The target is the bacterial transcription elongation factor GreA.

Target sequence: MKARILKKFEDEIHQLDKELKTELPREILRAREMGDLRENAEYQAAKERQRLVESRISMLQKRVSEISLMNLDKIPHDKVGFGSRVTLKDEQGQTIVYQLVMPEDAAPEQGMISTASPIGRALVNKGEGDEVVVTTPNGKREFGIVKLTTLHDEDGDKA

Starting minibinder sequence: SPEEESQARLSAILFKMGEYPSDESFLAYIERAAAKVERAGDDEDLADMLENLRLQIILYMAMKQ

The two are predicted to dock like this:
């Protein structure tokens, strides 16, 4: 897992650095030959792209450093977190499967609920066999966690 | 109990996720919150929870890409 993720980020850094050192200087030079630099839309677009590329490289380098030093064993294997798939059982015995995601990835009709939602917040840091209580406008609902699959579990056993 | 208070504080922090439009902006918020809790030194359980959460967000973002 770690090596694959690091290679993916390092490859992106390499491609962005190549753009920053070759293509963008040529675009900037070409745009400067076209007139007043303050009003030149091509110059301004190239300079903006340059700033975005520099910012992206800096952020990716930070992620590479963080992942390189990460002890994956410190991430709980047995507690609900981001990306976890949970199987819940309600008071009526009905089974519900959710995957907890960041808000931008939410798709409730597909079972992908925001971790920021009332039920997502109640589930974070809970384990198999734990019960959670979620307050809704209609009252409190109680769920038991029957099964938990974390991101750590998916990397180890599944294709 | 102290553990229930730490979990409640964690839940409040997770609630603020809706104010951050991107995974990276929320990660930055979590990093600031973790630093603040560590500086205060008054809730070791919350500090551990936030560090684990920070690592989980980084891993989640990496695996999603």
């Amino acid at each position: 897992m770690k090596a694959r993720i690091l290679k993916k980020f390092e490859d992106e850094i390499h491609q962005l650095d190549k753009e920053l050192k070759t293509e963008l200087p040529r675009e900037i030079l070409r745009a400067r030959e076209m007139g007043d630099l303050r009003e030149n839309a091509e110059y301004q677009a190239a300079k903006e792209r340059q700033r975005l590329v520099e910012s992206r490289i800096s952020m990716l380098q930070k992620r590479v450093s963080e992942i390189s030093l990460m002890n994956l064993d410190k991430i709980p294997h047995d507690k609900v977190g981001f990306g976890s798939r949970v199987t819940l059982k309600d008071e009526q015995g009905q089974t519900i499967v959710y995957q907890l995601v960041m808000p931008e990835d939410a798709a409730p009709e597909q079972g992908m609920i925001s971790t920021a939602s009332p039920i997502g917040r109640a589930l974070v840091n809970k384990g198999e066999g734990d019960e959670v209580v979620v307050t809704t406008p209609n009252g409190k609902r109680e769920f038991g966690i029957v099964k938990l699959t974390t991101l750590h579990d998916e990397d180890g056993d599944k294709a | 109990s102290p553990e229930e208070e730490s979990q409640a504080r964690l839940s409040a922090i997770l609630f603020k996720m809706g104010e951050y439009p991107s995974d990276e902006s929320f990660l930055a918020y979590i990093e600031r919150a973790a630093a603040k809790v560590e500086r205060a030194g008054d809730d070791e359980d919350l500090a551990d929870m936030l560090e684990n959460l920070r690592l989980q967000i980084i891993l989640y973002m990496a695996m999603k890409q």

All structures and outcomes here are predicted rather than measured, and real binding may differ.

## Mutant 1: positions 15, 59 and 63

The binder replacements F15→E, L59→V and M63→L are computed to be neutral, so the starting design remains the parent sequence. In helix 1, E15 rests against target R121 as phenylalanine did. In helix 3, V59 retains target M1 and L151 and adds I5 and L72, while L63 leaves M1 and L151 and makes a backbone hydrogen bond to target K8. This nonpolar patch seems to accept more than one hydrophobic arrangement.

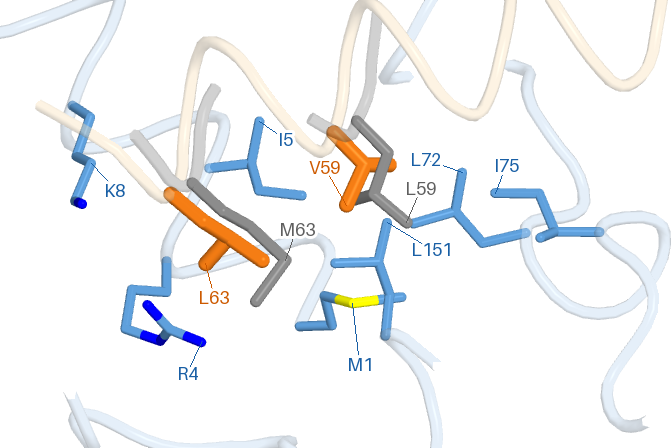
L59→V and M63→L near target M1, I5, K8 and L151, with old side chains gray, new ones orange and target residues blue. Each close-up shows one of several predicted models, with close polar atoms joined by dashes; the text counts only contacts that most of the models share.

## Mutant 2: positions 11, 14 and 17

Predicted affinity falls with S11→K, L14→N and M17→Y, and the parent sequence stays. Binder L14 lies against target R121 and V124, whereas N14 only grazes F82 and V124. Binder Y17 keeps target M102 and P103 but loses F82 and A116, and K11 finds no steady partner. Reduced nonpolar contact along helix 1 is a likely cause, although no single replacement can be blamed.

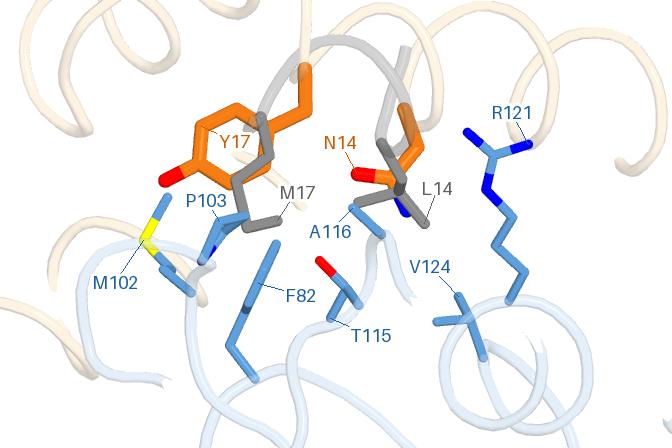
M17→Y and L14→N beside target F82, M102, P103, R121 and V124.

## Mutant 3: positions 49 and 59

The pair M49→V and L59→K is computed to be strongly unfavorable and is dropped. The mutant cannot be placed reliably on the target, so only the old contacts offer clues. Binder M49 merely brushes target N125, while L59 sits against target M1 and L151. Burying a charge among hydrophobic side chains is costly, which makes the lysine the likelier cause.

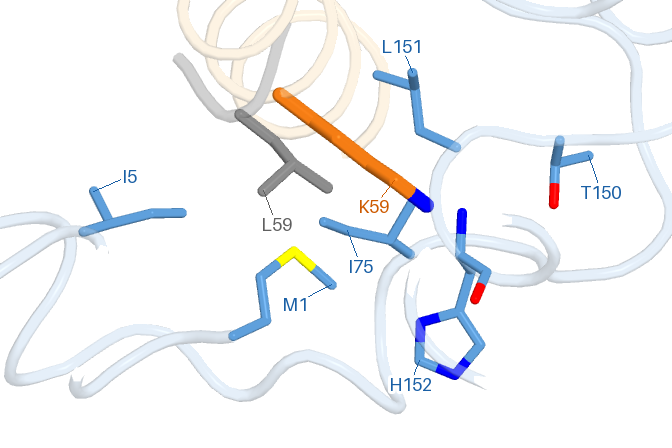
L59→K, overlaid on the parent sequence's pose, near target M1, I5 and L151.

## Mutant 4: positions 17, 49 and 57

Together, M17→V, M49→T and I57→W leave predicted affinity about level and are not retained. The short binder V17 gives up methionine's contacts with target F82, M102, P103 and A116. However, W57 reaches target M102 as well as F82, and T49 settles against target N125. Gains on helix 3 may offset the loss on helix 1.

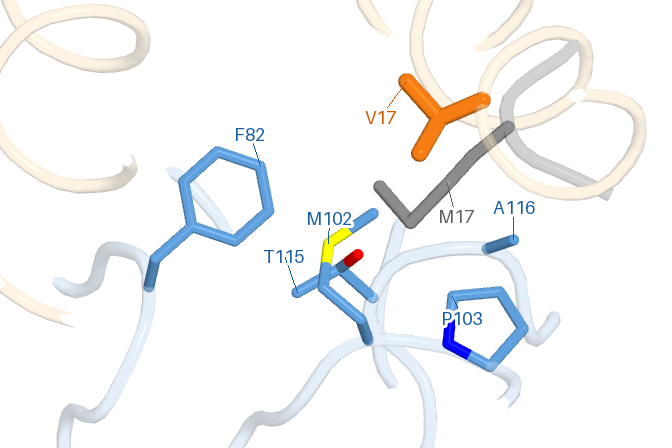
M17→V beside target F82, M102, P103 and A116.

## Mutant 5: positions 7, 26 and 63

The mutant carrying Q7→E, F26→R and M63→L outperforms the parent sequence in silico and takes its place. Binder position 7 exchanges a hydrogen bond to the backbone of target V124 for a salt bridge with K126. The long arm of binder R26 preserves the contact with target M102 and adds P103, while L63 keeps target L151 and trades M1 for I5. Because M63→L also occurs in the neutral mutant 1, the other two replacements may matter more, but neither is tested alone.

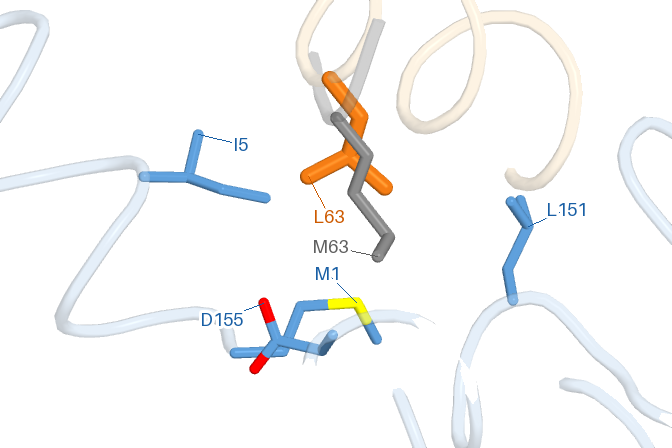
M63→L among target M1, I5, L151 and D155.

## Mutant 6: positions 14, 58 and 60

Combining L14→Q, I58→Y and Y60→F is expected to hurt, and none is kept. Binder Y58 extends beyond target M70 to touch I67 and hydrogen-bond with E66. Without the tyrosine hydroxyl, however, binder F60 loses the hydrogen bonds to target D105 and the M102 backbone. Binder Q14 also makes only glancing contacts where leucine rested on target R121 and V124. These losses apparently outweigh the gain.

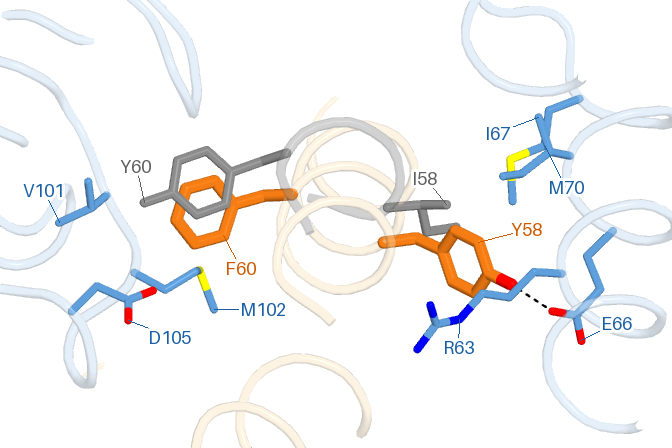
Y60→F and I58→Y with target E66, I67, M70, M102 and D105.

## Mutant 7: positions 23 and 55

With D23→K and L55→V, the binder underperforms in silico, so the parent sequence stands. Binder D23 sits near the like-charged target E104 and D105, and lysine forms salt bridges with both. Yet binder K64 loses its own bridges to that pair, suggesting that the two lysines compete. The smaller V55 still touches target M70 and I75. A new salt bridge may add little when it displaces an existing one.

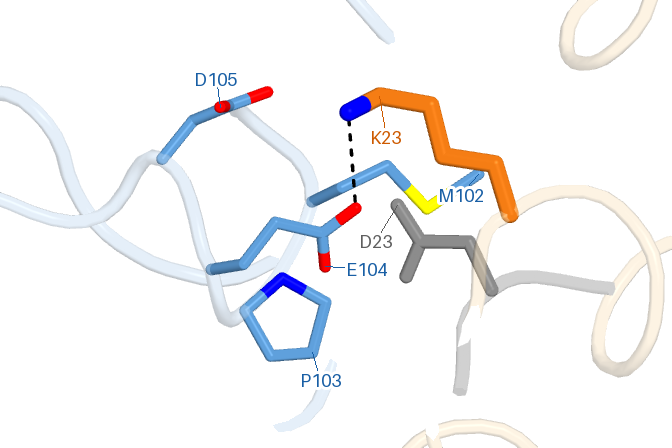
D23→K next to target M102, E104 and D105.

## Mutant 8: positions 21 and 57

The replacements P21→I and I57→V are computed to be unfavorable and are set aside. Binder position 21, in a loop, loses its faint contact with target E104. Binder V57 still meets target F82 and M102, but neighboring Q56 no longer lies against F82. Valine may fill this space less well, or the loop may need proline's rigidity; the contacts do not settle which.

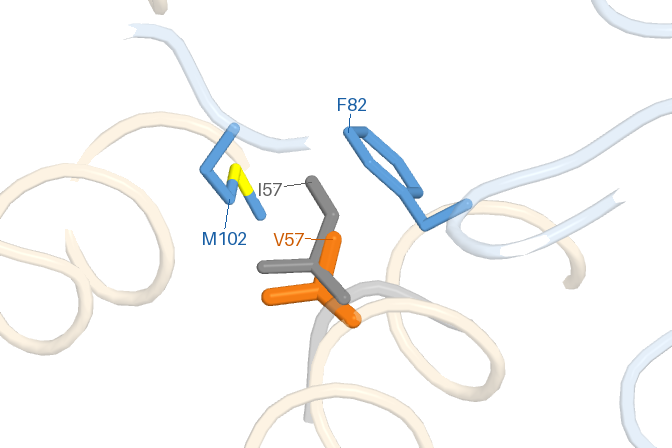
I57→V facing target F82 and M102.

## Mutant 9: positions 15 and 31

Predicted affinity is essentially unchanged by F15→D and E31→L, which are not carried forward. Binder D15 adds a salt bridge to target R121, and L31 removes a negative charge near target E66 without finding a partner. Both look helpful electrostatically, but binder Y60 loses its hydrogen bond to the backbone of target M102, which may cancel the benefit.

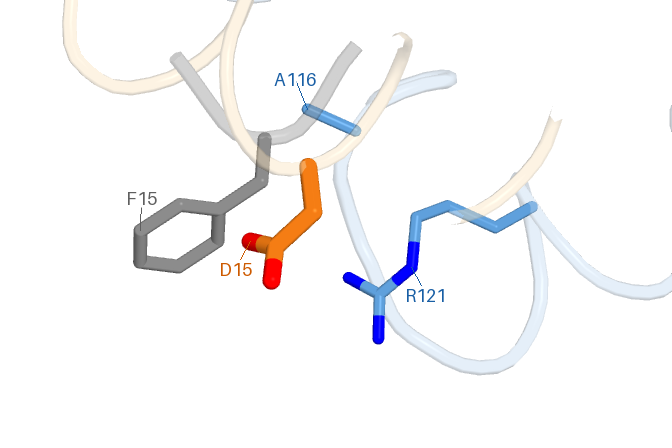
F15→D beside target A116 and R121.

## Mutant 10: positions 14, 26 and 64

On introducing L14→I, R26→M and K64→R, predicted affinity falls sharply, and the parent sequence is kept. Binder I14 retains target R121 and V124, M26 adds target F82, and R64 bridges to target D105 but no longer to E104. Elsewhere, binder S11 loses its hydrogen bond to target R121, and binder Q56 and I57 lose packing against F82 and M102, respectively. Isoleucine's branching near the backbone may shift helix 1, but the contacts do not fully explain so large a drop.

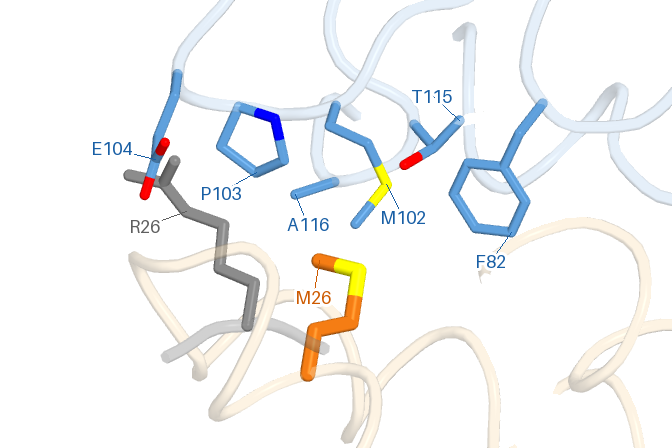
R26→M near target F82, M102, P103 and E104.

## Mutant 11: positions 15 and 57

The pair F15→E and I57→F is expected to help, and both enter the parent sequence. Binder E15 still lies along target R121 and now pairs with its charge. Binder F57 contacts target F82 and M102 as isoleucine did, but offers a broader, aromatic surface. Around them, binder L14 gains target F82, Q56 gains target G81, and R26 bridges to target E104.

An acid at position 15 also appears in the neutral mutants 1 and 9, hinting that F57 or the combination is responsible. Phenylalanine may suit the space better than valine or tryptophan, though each comes with other replacements.

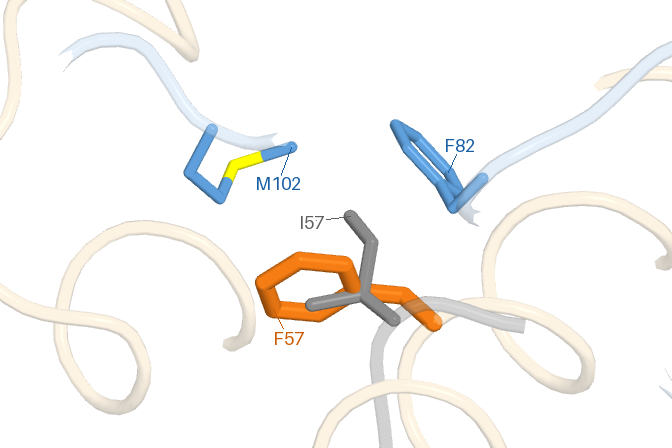
I57→F facing target F82 and M102.

## Mutant 12: positions 7 and 23

The mutant with E7→D and D23→N matches the parent sequence in silico and does not replace it. The shorter binder D7 still reaches target K126 for a salt bridge. Binder N23 removes the like-charge pairing with target E104, but binder K64 loses its bridge to that residue. As in mutant 7, positions 23 and 64 appear coupled.

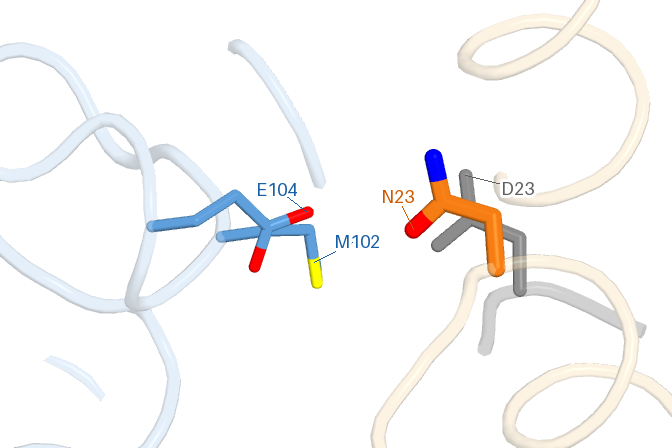
D23→N near target M102 and E104.

## Mutant 13: positions 55, 59 and 65

No clear change is predicted for L55→F, L59→M and Q65→L, so the parent sequence stays. Binder F55 keeps target M70 and I75, binder M59 adds target I5 and H152, and L65 settles against target K8 and F9. Meanwhile, binder Q56 loses its hydrogen bond to the backbone of target F82, and I58 loses target M70. The added hydrophobic contact seems only to compensate.

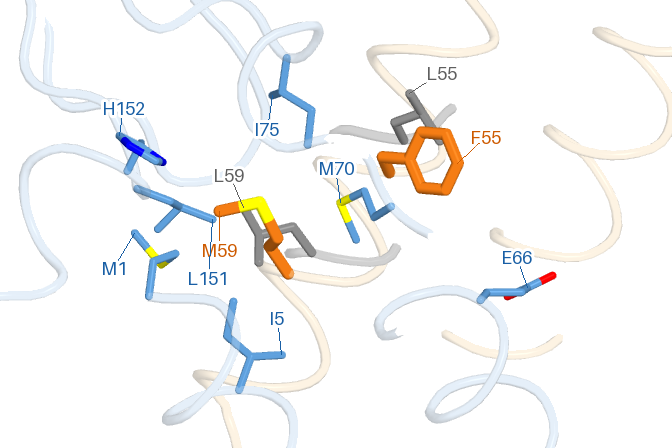
L59→M and L55→F among target M1, I5, M70, I75 and L151.

## Mutant 14: positions 14 and 24

The replacements L14→Q and E24→Q are expected to hurt severely and are discarded. Binder Q14 remains against target R121 and V124 but loses F82. Binder Q24 keeps target M59 but, being uncharged, forfeits the salt bridge to target R63. Helix 3 also loses contacts with target G81, V124 and N125. A polar group at position 14 may loosen this whole cluster, with the missing bridge adding to the cost.

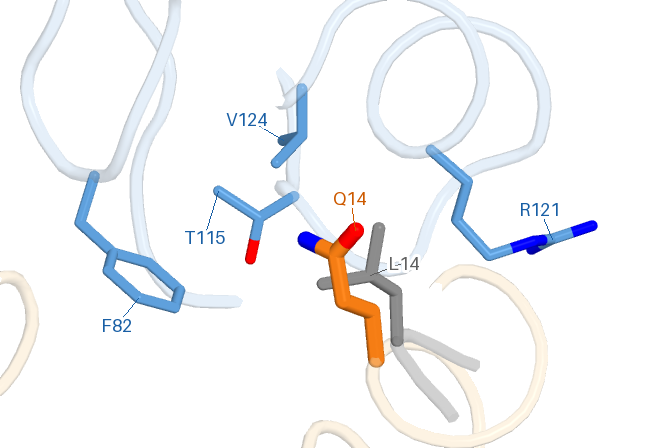
L14→Q beside target F82, T115, R121 and V124.

## Mutant 15: positions 49 and 65

Introducing M49→R and Q65→V is computed to be neutral, and neither is adopted. Binder R49 leans on target N125 as methionine did. At the binder's C-terminus, Q65 only skims target K8, and valine has no lasting contact. Both positions appear peripheral and tolerant.

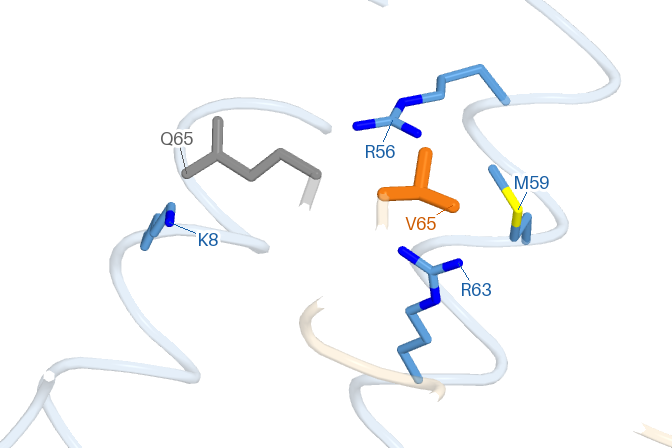
Q65→V with target K8, R56, M59 and R63.

## Mutant 16: positions 14, 53 and 58

The aromatic replacements L14→F, L53→F and I58→W underperform in silico and are not kept. Binder F53 adds target G81 and N125, and W58 adds target R63. However, binder F14 and M17 both lose target F82, and binder E24 loses target M59 and its bridge to R63. The larger rings may gain their contacts by pushing other side chains out of place.

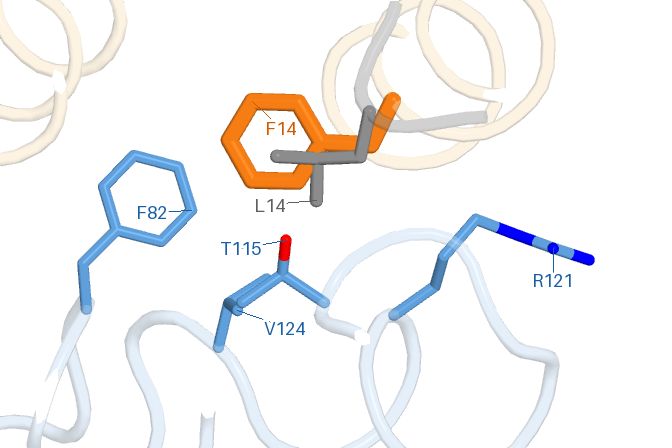
L14→F beside target F82, T115, R121 and V124.

## The resulting design

The best design is mutant 11, which carries Q7→E, F15→E, F26→R, I57→F and M63→L. It far outperforms the starting design in silico, and its interface is predicted with confidence.

Final sequence: SPEEESEARLSAILEKMGEYPSDESRLAYIERAAAKVERAGDDEDLADMLENLRLQFILYMALKQ

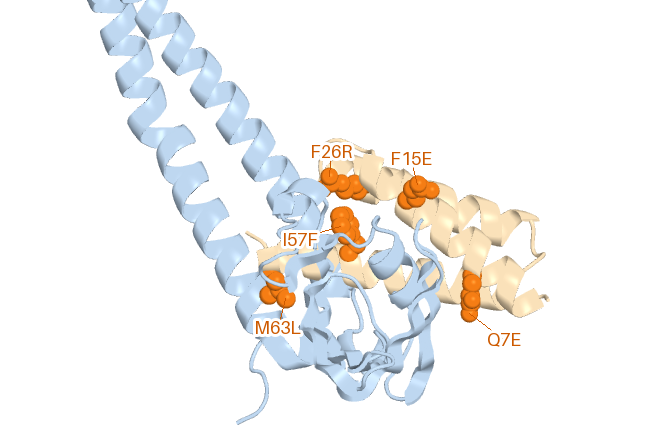
The final complex, with the target pale blue, the binder pale orange and side chains that differ from the start as orange spheres.

## What GreA wants from a binder

The predictions favor a hydrophobic center around target F82, M102 and V124, supplied by binder L14, M17, L53, F57 and Y60. Leucine appears especially important at position 14: every mutant that replaces it, whether with a polar, β-branched or aromatic residue, fares worse, although none changes it alone. Binder Q56 and Y60 add hydrogen bonds to the target backbone. Nonpolar residues at binder positions 55, 58, 59 and 63 cover the target surface formed by M1, I5, M70, I75 and L151, with some latitude in size.

Around this center, the predictions favor complementary charges: acids at binder positions 7, 15 and 24 for target K126, R121 and R63, and bases at 26 and 64 for the target's acidic E104 and D105 patch. Binder positions 49 and 65 seem free to vary. The predictions argue against lysine at 59, a competing lysine at 23, loss of the Y60 hydroxyl, and adding several bulky rings at once.